# Reshaping a minibinder against an AsnC regulator

The surface this binder covers is a stretch of β-sheet with an exposed edge, flanked by a helix and a loop. It mixes hydrophobic side chains with charged ones, and it belongs to an AsnC family transcriptional regulator from Nitrososphaerota. The structures and binding effects described here all come from prediction, not measurement.

Target sequence: MVKSKLIKKFTIDVNDKELGYAVKSLTGINMDSKQRDVVIEELFKIPGVREISEVTGRFDILVIMFAKNLPEMHRLISEEIGKIQGIVSSESFIEMKRRKKQMPYMIDL

Starting binder, 70 residues: MSEELSEEDLEFLAAFEAMAEALEEAREEEGLPSVYAAMEGPDGNRYYALAENSDEFEEAAREVWERLLQ

The predicted pose of the binder on its target:
């Protein structure tokens, strides 16, 4: 039998796409190591940010963000992230097609 | 300060959206599992579109970045 607490946590993770977000990003950030804690703290203040991972390789951290549309995602990356002191650079993968149920409108007729 | 959408921003967003749509169309026509393309925005940031037929967007994106490191 599945416990109610476990179901609620799972539903929240699955329902992120059902909260009206149409755009998701995976954003890689390089930053000044002296400002790591401040950068991470500031990133979590951005409402669309859902997860931050410290990594190695091309980037120092990876951020998962959600936005309602592409212009808003651009604003988050350009303005909200761009104003954080300590960030050196960022690159972003954008996913814009997040619908799970696709009906081709019975186009086949 | 920089909250307004400039003409450069609007042109970039339109071009990026068109690229993403064309990429998805090409992926479907070629029968590929995933394809990507990138543009540099007027803000100096690099934006990638990834066309992919799964819910594994994050893994696919990380694999692209790993290839770019060589």
């Amino acid at each position: 039998m599945v416990k109610s607490k476990l179901i609620k946590k799972f539903t929240i993770d699955v329902n992120d796409k059902e909260l009206g977000y149409a755009v998701k990003s995976l954003t890689g950030i390089n930053m000044d190591s002296k400002q790591r804690d401040v950068v991470i703290e500031e990133l979590f203040k951005i409402p669309g940010v859902r997860e931050i991972s410290e990594v190695t390789g091309r980037f120092d951290i990876l951020v998962i963000m959600f936005a309602k549309n592409l212009p808003e995602m651009h604003r988050l990356i350009s303005e909200e992230i761009g104003k954080i002191q300590g960030i050196v650079s960022s690159e972003s993968f954008i996913e814009m097609k997040r619908r799970k149920k696709q009906m081709p409108y019975m186009i086949d007729l | 300060m920089s909250e307004e959408l400039s003409e450069e921003d609007l042109e970039f967003l339109a071009a990026f959206e068109a690229m993403a749509e064309a990429l998805e169309e090409a992926r479907e026509e070629e029968g590929l599992p995933s394809v990507y393309a990138a543009m540099e925005g007027p803000d100096g940031n690099r934006y990638y579109a990834l066309a992919e037929n799964s819910d594994e967007f994050e893994e696919a994106a990380r694999e692209v970045w790993e290839r770019l490191l060589q």

The binder's first helix lies against the target helix carrying Leu70, Pro71 and His74. Its second strand pairs with the target's sheet edge at Ser92 and Ile94, and its second helix crosses the sheet around target Phe93. Each trial alters the best design so far, called the reference.

## Trial 1: L13F/L69D

With L13F/L69D, predicted binding rises. Binder Phe13 meets target Leu70, Pro71 and His74 as leucine did, but with a broader surface. Binder Asp69 adds a salt bridge to target Arg58 and a hydrogen bond to its backbone, where leucine only rested against it. Either change could explain the gain, which comes despite lost hydrogen bonds to target His74 and Ser78. Both are kept.

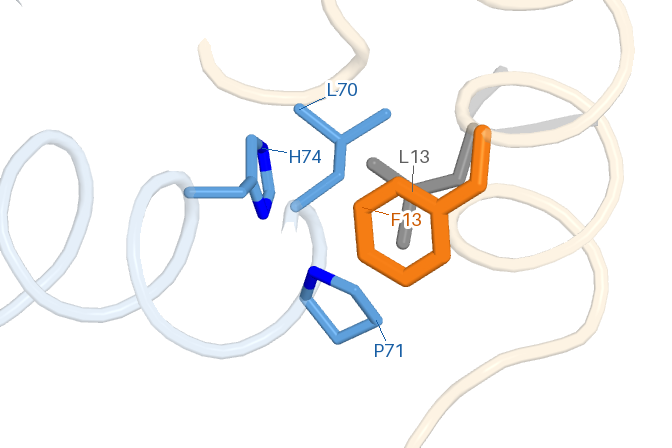
L13F, with the old side chain in gray, the new one in orange, and target Leu70, Pro71 and His74 in blue. In every panel, a dashed line is a polar contact in that particular model; some don't hold up in repeat predictions, and the text doesn't count them.

## Trial 2: F16I/E58D

F16I/E58D yields a far looser predicted binder, with no reliable placement on the target. In the reference, binder Phe16 touches target Leu70, Ile94 and Met96, while binder Glu58 forms a salt bridge with target Lys24. Both replacements keep the general chemistry but may lack the reach. Neither is kept.

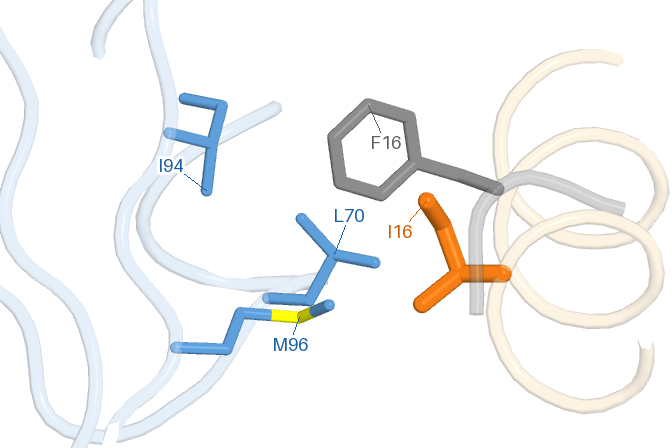
F16I overlaid on the reference pose, beside target Leu70, Ile94 and Met96.

## Trial 3: W65F/D69L

Introduced into the reference, W65F/D69L produces a large loss in modelled binding and leaves the pose uncertain. Binder Trp65 lies among target Leu26, Arg58, Phe59, Leu62 and Phe93 and hydrogen-bonds to target Glu91. Phenylalanine cannot donate that bond, and binder Leu69 gives up the salt bridge to target Arg58. Either loss may matter, and the reference stands.

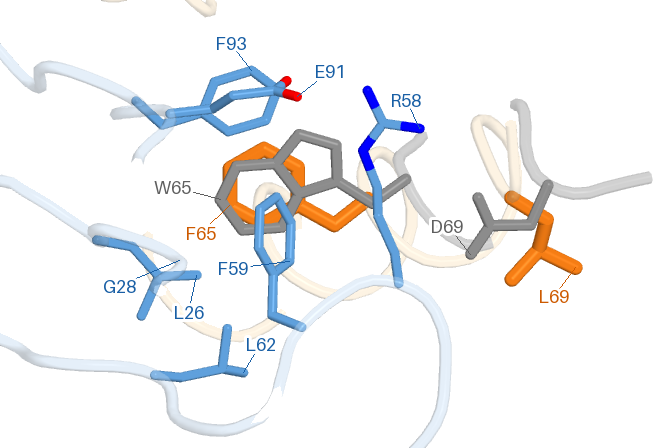
W65F/D69L among target Leu26, Arg58, Phe59, Glu91 and Phe93.

## Trial 4: F12N/W65I

The computed effect of F12N/W65I is strongly unfavorable, and no dependable pose emerges. Asparagine removes the binder ring that lay against target His74. Isoleucine remains hydrophobic but has neither tryptophan's breadth nor its donor for target Glu91, so it probably fits that patch poorly. Both are discarded.

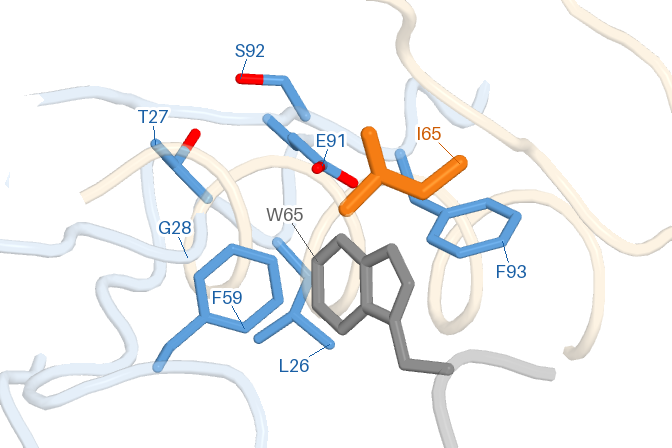
W65I overlaid on the reference pose, near target Leu26, Phe59, Glu91 and Phe93.

## Trial 5: D9E/E66R

With D9E/E66R, binding rises, according to the model. Binder Glu9 only grazes target His74, as aspartate did, and binder position 66 has no stable target contact before or after. Elsewhere, binder Leu5 now meets target Pro71 and binder Trp65 meets target Thr27. The changed residues' own contacts do not explain the gain. This becomes the reference.

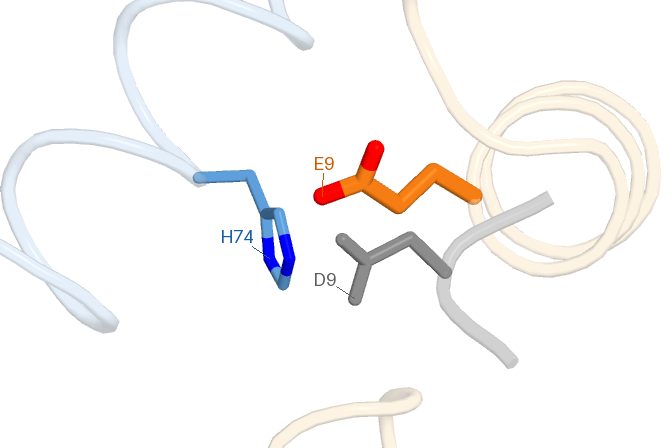
D9E beside target His74.

## Trial 6: F16Y/P42K

Applied to this binder, F16Y/P42K is expected to loosen binding greatly, and its placement is unresolved. Tyrosine brings a hydroxyl toward hydrophobic target Leu70, Ile94 and Met96. Lysine replaces a binder loop proline that touches target His74. A buried polar group or a more flexible loop could be responsible, and neither change survives.

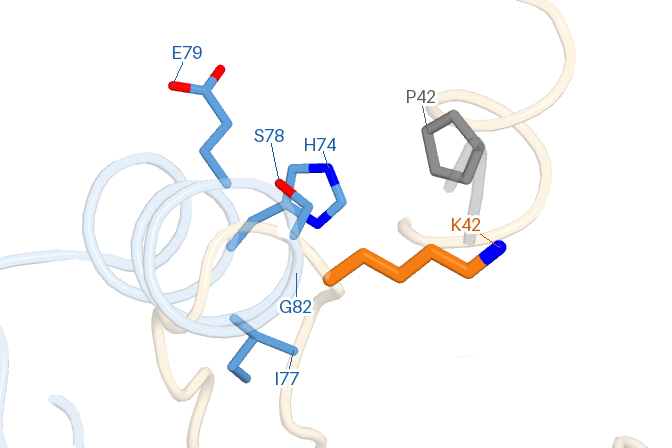
P42K overlaid on the reference pose, near target His74, Ile77 and Ser78.

## Trial 7: A61F/L68T

A61F/L68T produces a steep loss in predicted binding, without a trustworthy pose. Binder Ala61 sits directly against target Phe93, where a large ring may not fit. Threonine also shortens binder residue 68, which had reached target Arg58. The reference is unchanged.

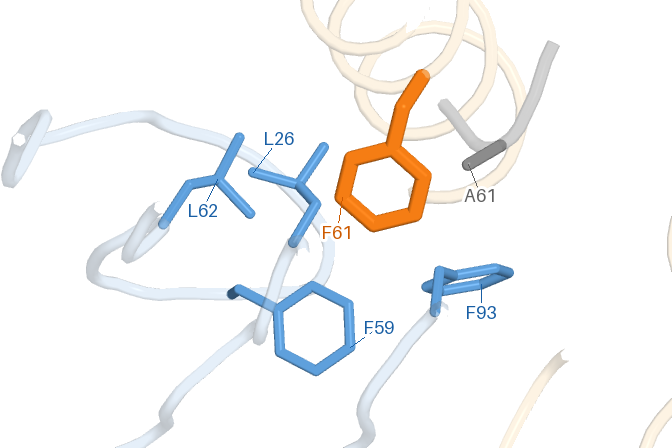
A61F among target Leu26, Phe59, Leu62 and Phe93.

## Trial 8: E52T/N53D

The predicted effect of E52T/N53D is favorable. Binder Glu52 sat close to target Glu95, so a neutral threonine plausibly relieves repulsion between like charges. Neither new loop residue makes a lasting target contact, and the part played by binder Asp53 cannot be separated out. Both changes are carried forward.

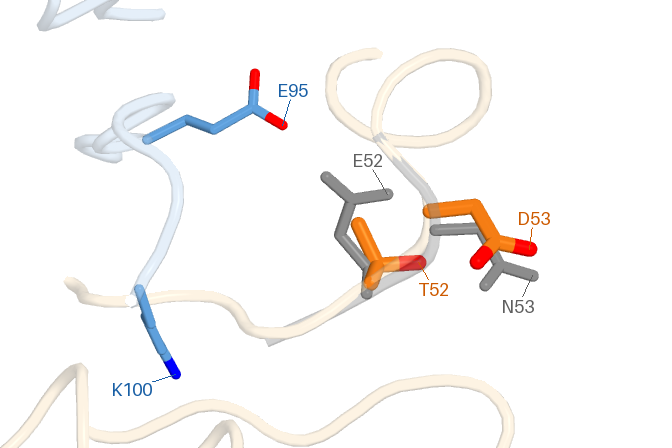
E52T/N53D near target Glu95 and Lys100.

## Trial 9: F13H/L68F

With F13H/L68F, modelled binding drops sharply. Binder His13 retains target Leu70 and Pro71 but loses His74, and its smaller, more polar ring may suit that patch less well. Binder Phe68 makes fuller contact with target Arg58 than leucine did, but the whole pose shifts, which obscures the cause. The pair is dropped.

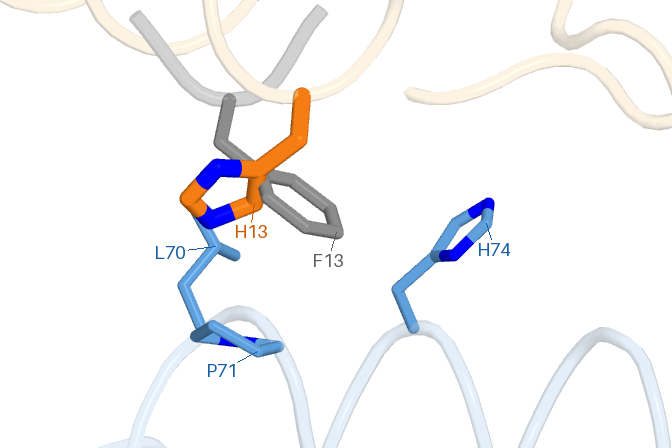
F13H beside target Leu70, Pro71 and His74.

## Trial 10: R62L/D69L

R62L/D69L yields a looser binder in the prediction. The binder's new Leu62 touches target Leu26 as well as the target's own Leu62. Binder position 69 still meets target Arg58 but loses its negative charge. That may outweigh the added hydrophobic contact, although the current reference no longer shows a salt bridge there. Neither is kept.

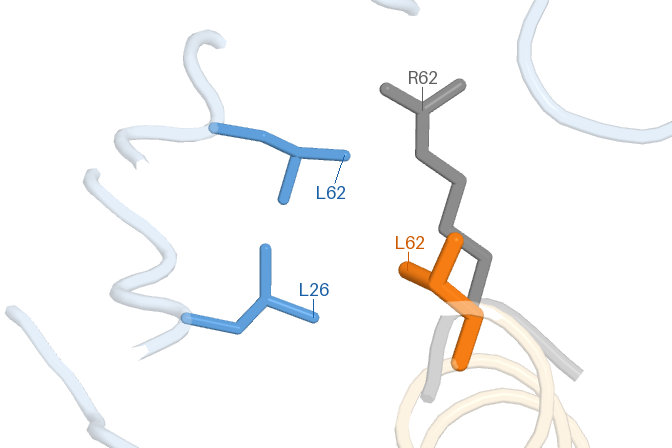
R62L beside target Leu26 and Leu62.

## Trial 11: Y47H/W65L

Introduced into the reference, Y47H/W65L produces a large loss in computed binding, with no convincing pose. Binder Tyr47 spans target His74, Ile77, Ser92 and Ile94, a gap between helix and sheet that histidine may underfill. Leucine at binder position 65 cannot hydrogen-bond to target Glu91. The reference stands.

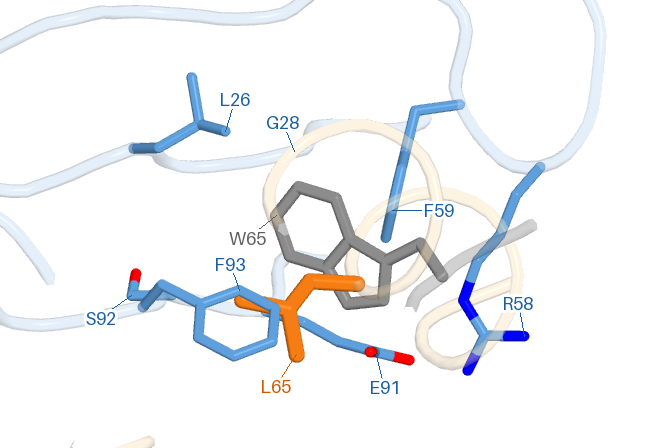
W65L overlaid on the reference pose, near target Leu26, Arg58, Phe59, Glu91 and Phe93.

## Trial 12: E17G/F57I

The expected effect of E17G/F57I is strongly unfavorable, and the binder cannot be placed reliably. Glycine removes a side chain that touched target Met96 and may destabilize the binder's first helix. Isoleucine replaces a ring spread over target Lys24, Phe93, Ile94 and Glu95, and probably covers less. Both are discarded.

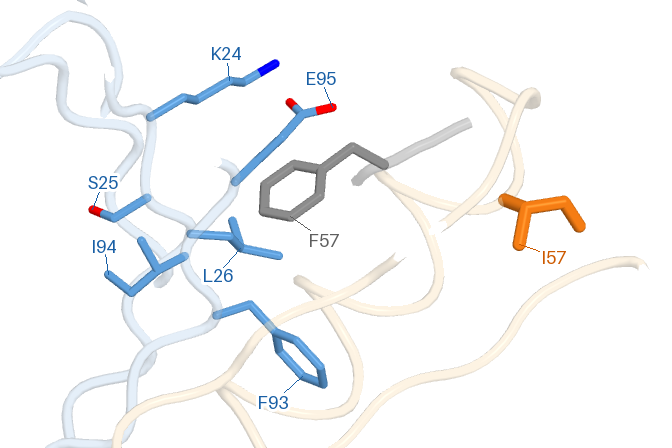
F57I overlaid on the reference pose, near target Lys24, Phe93, Ile94 and Glu95.

## Trial 13: Y47W/F57L

With Y47W/F57L, predicted binding falls steeply. Binder Trp47 gains target Leu70 and Met73 but leaves Ser92. Binder Leu57 trades target Phe93 and Ile94 for Ser25 and Leu26, and binder Glu58 ends up near the like charge of target Glu51. The new contacts apparently fail to compensate for those lost along the sheet edge, and the reference stays.

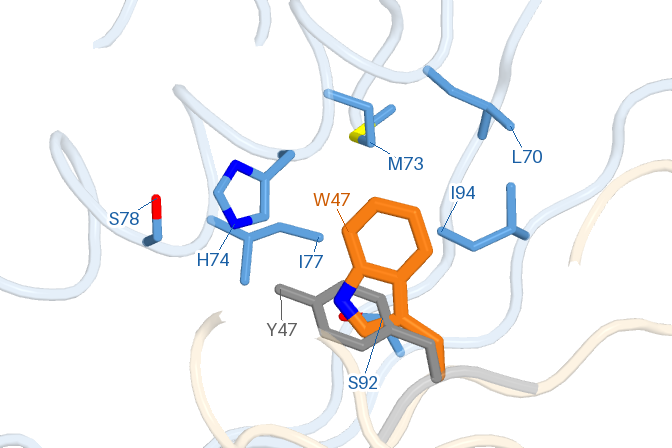
Y47W among target Leu70, Met73, His74, Ile77 and Ile94.

## Trial 14: E21W/Y48M

E21W/Y48M yields a looser modelled binder. Binder Met48 preserves the backbone pairing with target Ser92 and Ile94 but lacks tyrosine's hydrogen bond to target Glu91. That is a plausible cost, even though binder Arg46 gains a salt bridge to the same glutamate. Binder Trp21 finds no steady partner, where glutamate had brushed target Lys100. Neither is kept.

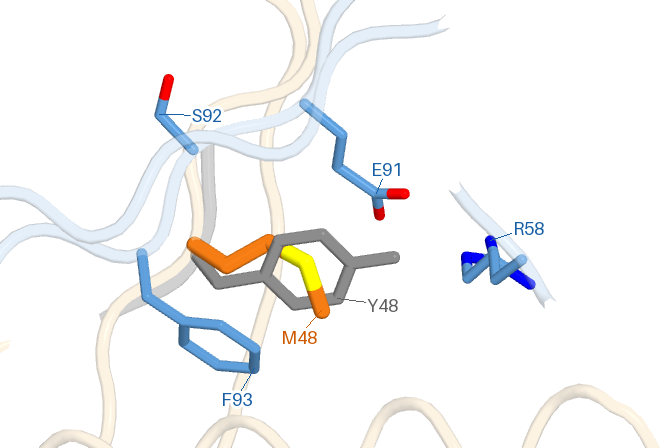
Y48M beside target Arg58, Glu91, Ser92 and Phe93.

## Trial 15: A37G/V64A

A37G/V64A produces essentially no net change in predicted binding. Binder Ala64 still touches target Phe93, and binder position 37 has no regular target contact either way. New contacts, including binder Tyr36 with target Phe93 and a salt bridge from binder Glu28 to target Arg98, may offset the lost bulk. The reference is retained.

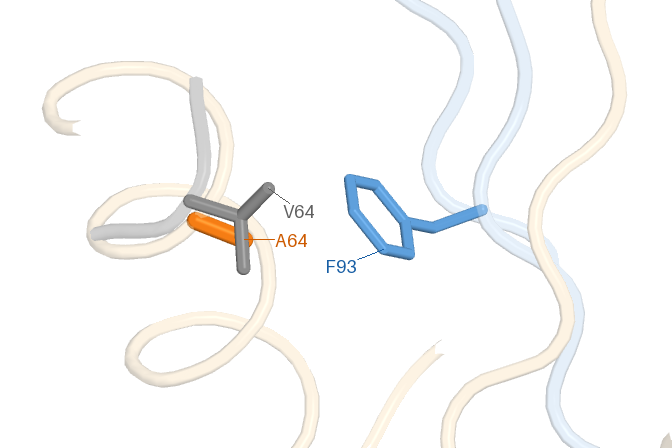
V64A beside target Phe93.

## Trial 16: F16R/E58W

The computed effect of F16R/E58W is strongly unfavorable, leaving no credible pose. Arginine would bring a charge into the hydrophobic patch of target Leu70, Ile94 and Met96. Tryptophan adds bulk and cannot form the salt bridge with target Lys24. Either mismatch could account for the result, and both are dropped.

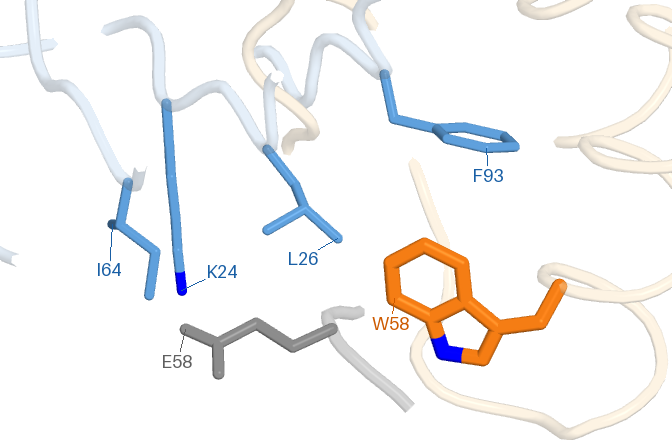
E58W overlaid on the reference pose, near target Lys24, Leu26, Ile64 and Phe93.

## Trial 17: A49R/D69E

With A49R/D69E, binding drops sharply in the model. Binder Ala49 had skimmed target Ile94 and binder Asp69 had met target Arg58, but neither replacement holds a steady contact. The pose shifts, and binder Trp65 loses its hydrogen bond to target Glu91. Arginine's bulk may disturb the paired strand, or glutamate's extra length may fit poorly. The reference stands.

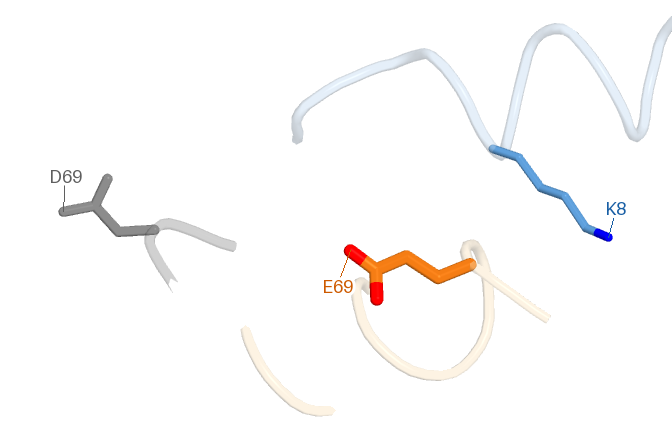
D69E, with the earlier binder overlaid on the new pose and target Lys8 drawn.

## Trial 18: D43I/Y47K

D43I/Y47K yields a far looser predicted binder whose position is uncertain. Isoleucine replaces a polar binder loop residue beside target Ser78. Lysine puts a flexible, charged chain where a ring met target Ile77 and Ile94, probably a poor match for those hydrophobic neighbors. Neither is kept.

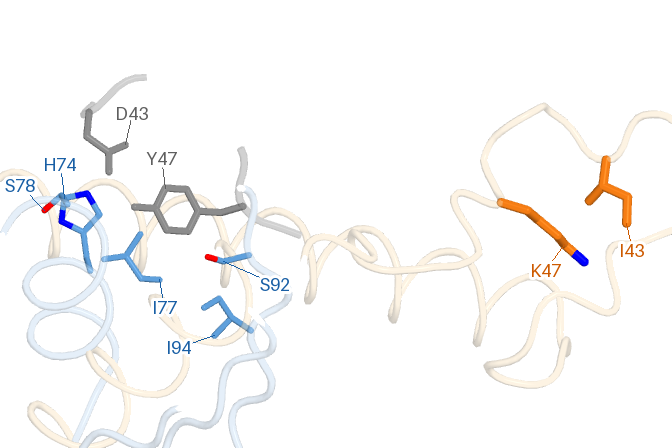
D43I/Y47K overlaid on the reference pose, near target His74, Ile77, Ser78, Ser92 and Ile94.

## Trial 19: F12L/F16I

Introduced into the reference, F12L/F16I produces a large loss in expected binding, with no reliable pose. The binder gives up one ring against target His74 and another against target Leu70, Ile94 and Met96. Both replacements are hydrophobic, which suggests that size or shape matters at one or both sites. The pair is discarded.

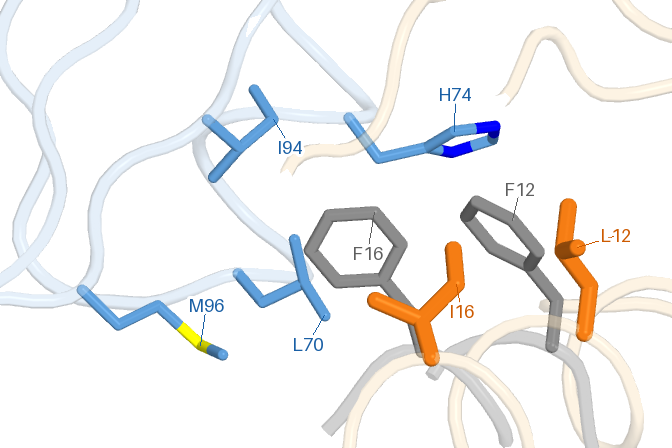
F12L/F16I overlaid on the reference pose, beside target Leu70, His74, Ile94 and Met96.

## The resulting design

The best design comes from trial 8 and carries D9E/L13F/E52T/N53D/E66R/L69D. It is predicted to bind far better than the start, and its interface is modelled with confidence.

Final sequence: MSEELSEEELEFFAAFEAMAEALEEAREEEGLPSVYAAMEGPDGNRYYALATDSDEFEEAAREVWRRLDQ

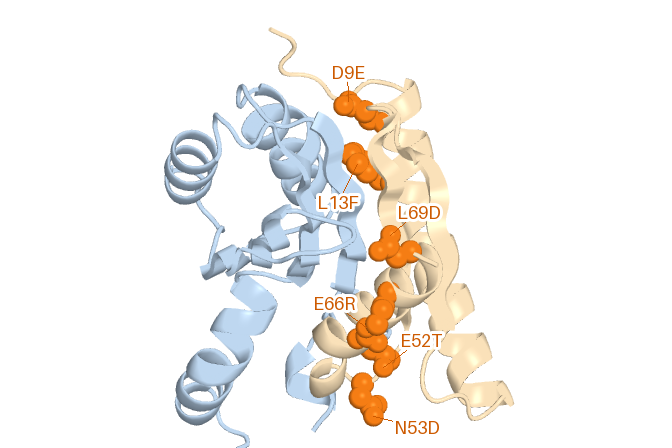
The final complex, with the target in pale blue, the binder in pale orange, and side chains that differ from the start as orange spheres.

## What this target wants from a binder

Every change came paired with another, so preferences at single positions are inferences.

At the sheet edge, the predictions favor a binder strand paired with target Ser92 and Ile94, with binder Tyr47 reaching the target helix and binder Tyr48 hydrogen-bonding to target Glu91. On the binder's first helix they favor phenylalanines at 12, 13 and 16, which together cover target Leu70, Pro71, His74, Ile94 and Met96.

Across the sheet, they favor binder Phe57, a small Ala61 and Trp65 around target Phe93, with the tryptophan also donating a hydrogen bond to target Glu91. Binder position 64 appears to accept valine or alanine. At the rim, they favor binder Glu58 by target Lys24, binder Asp69 by target Arg58, and a neutral binder residue 52 in place of an acid near target Glu95.

The predictions argue against shrinking the interface aromatics, putting polar or charged groups into hydrophobic patches, and adding bulk at binder positions 47, 49 or 61.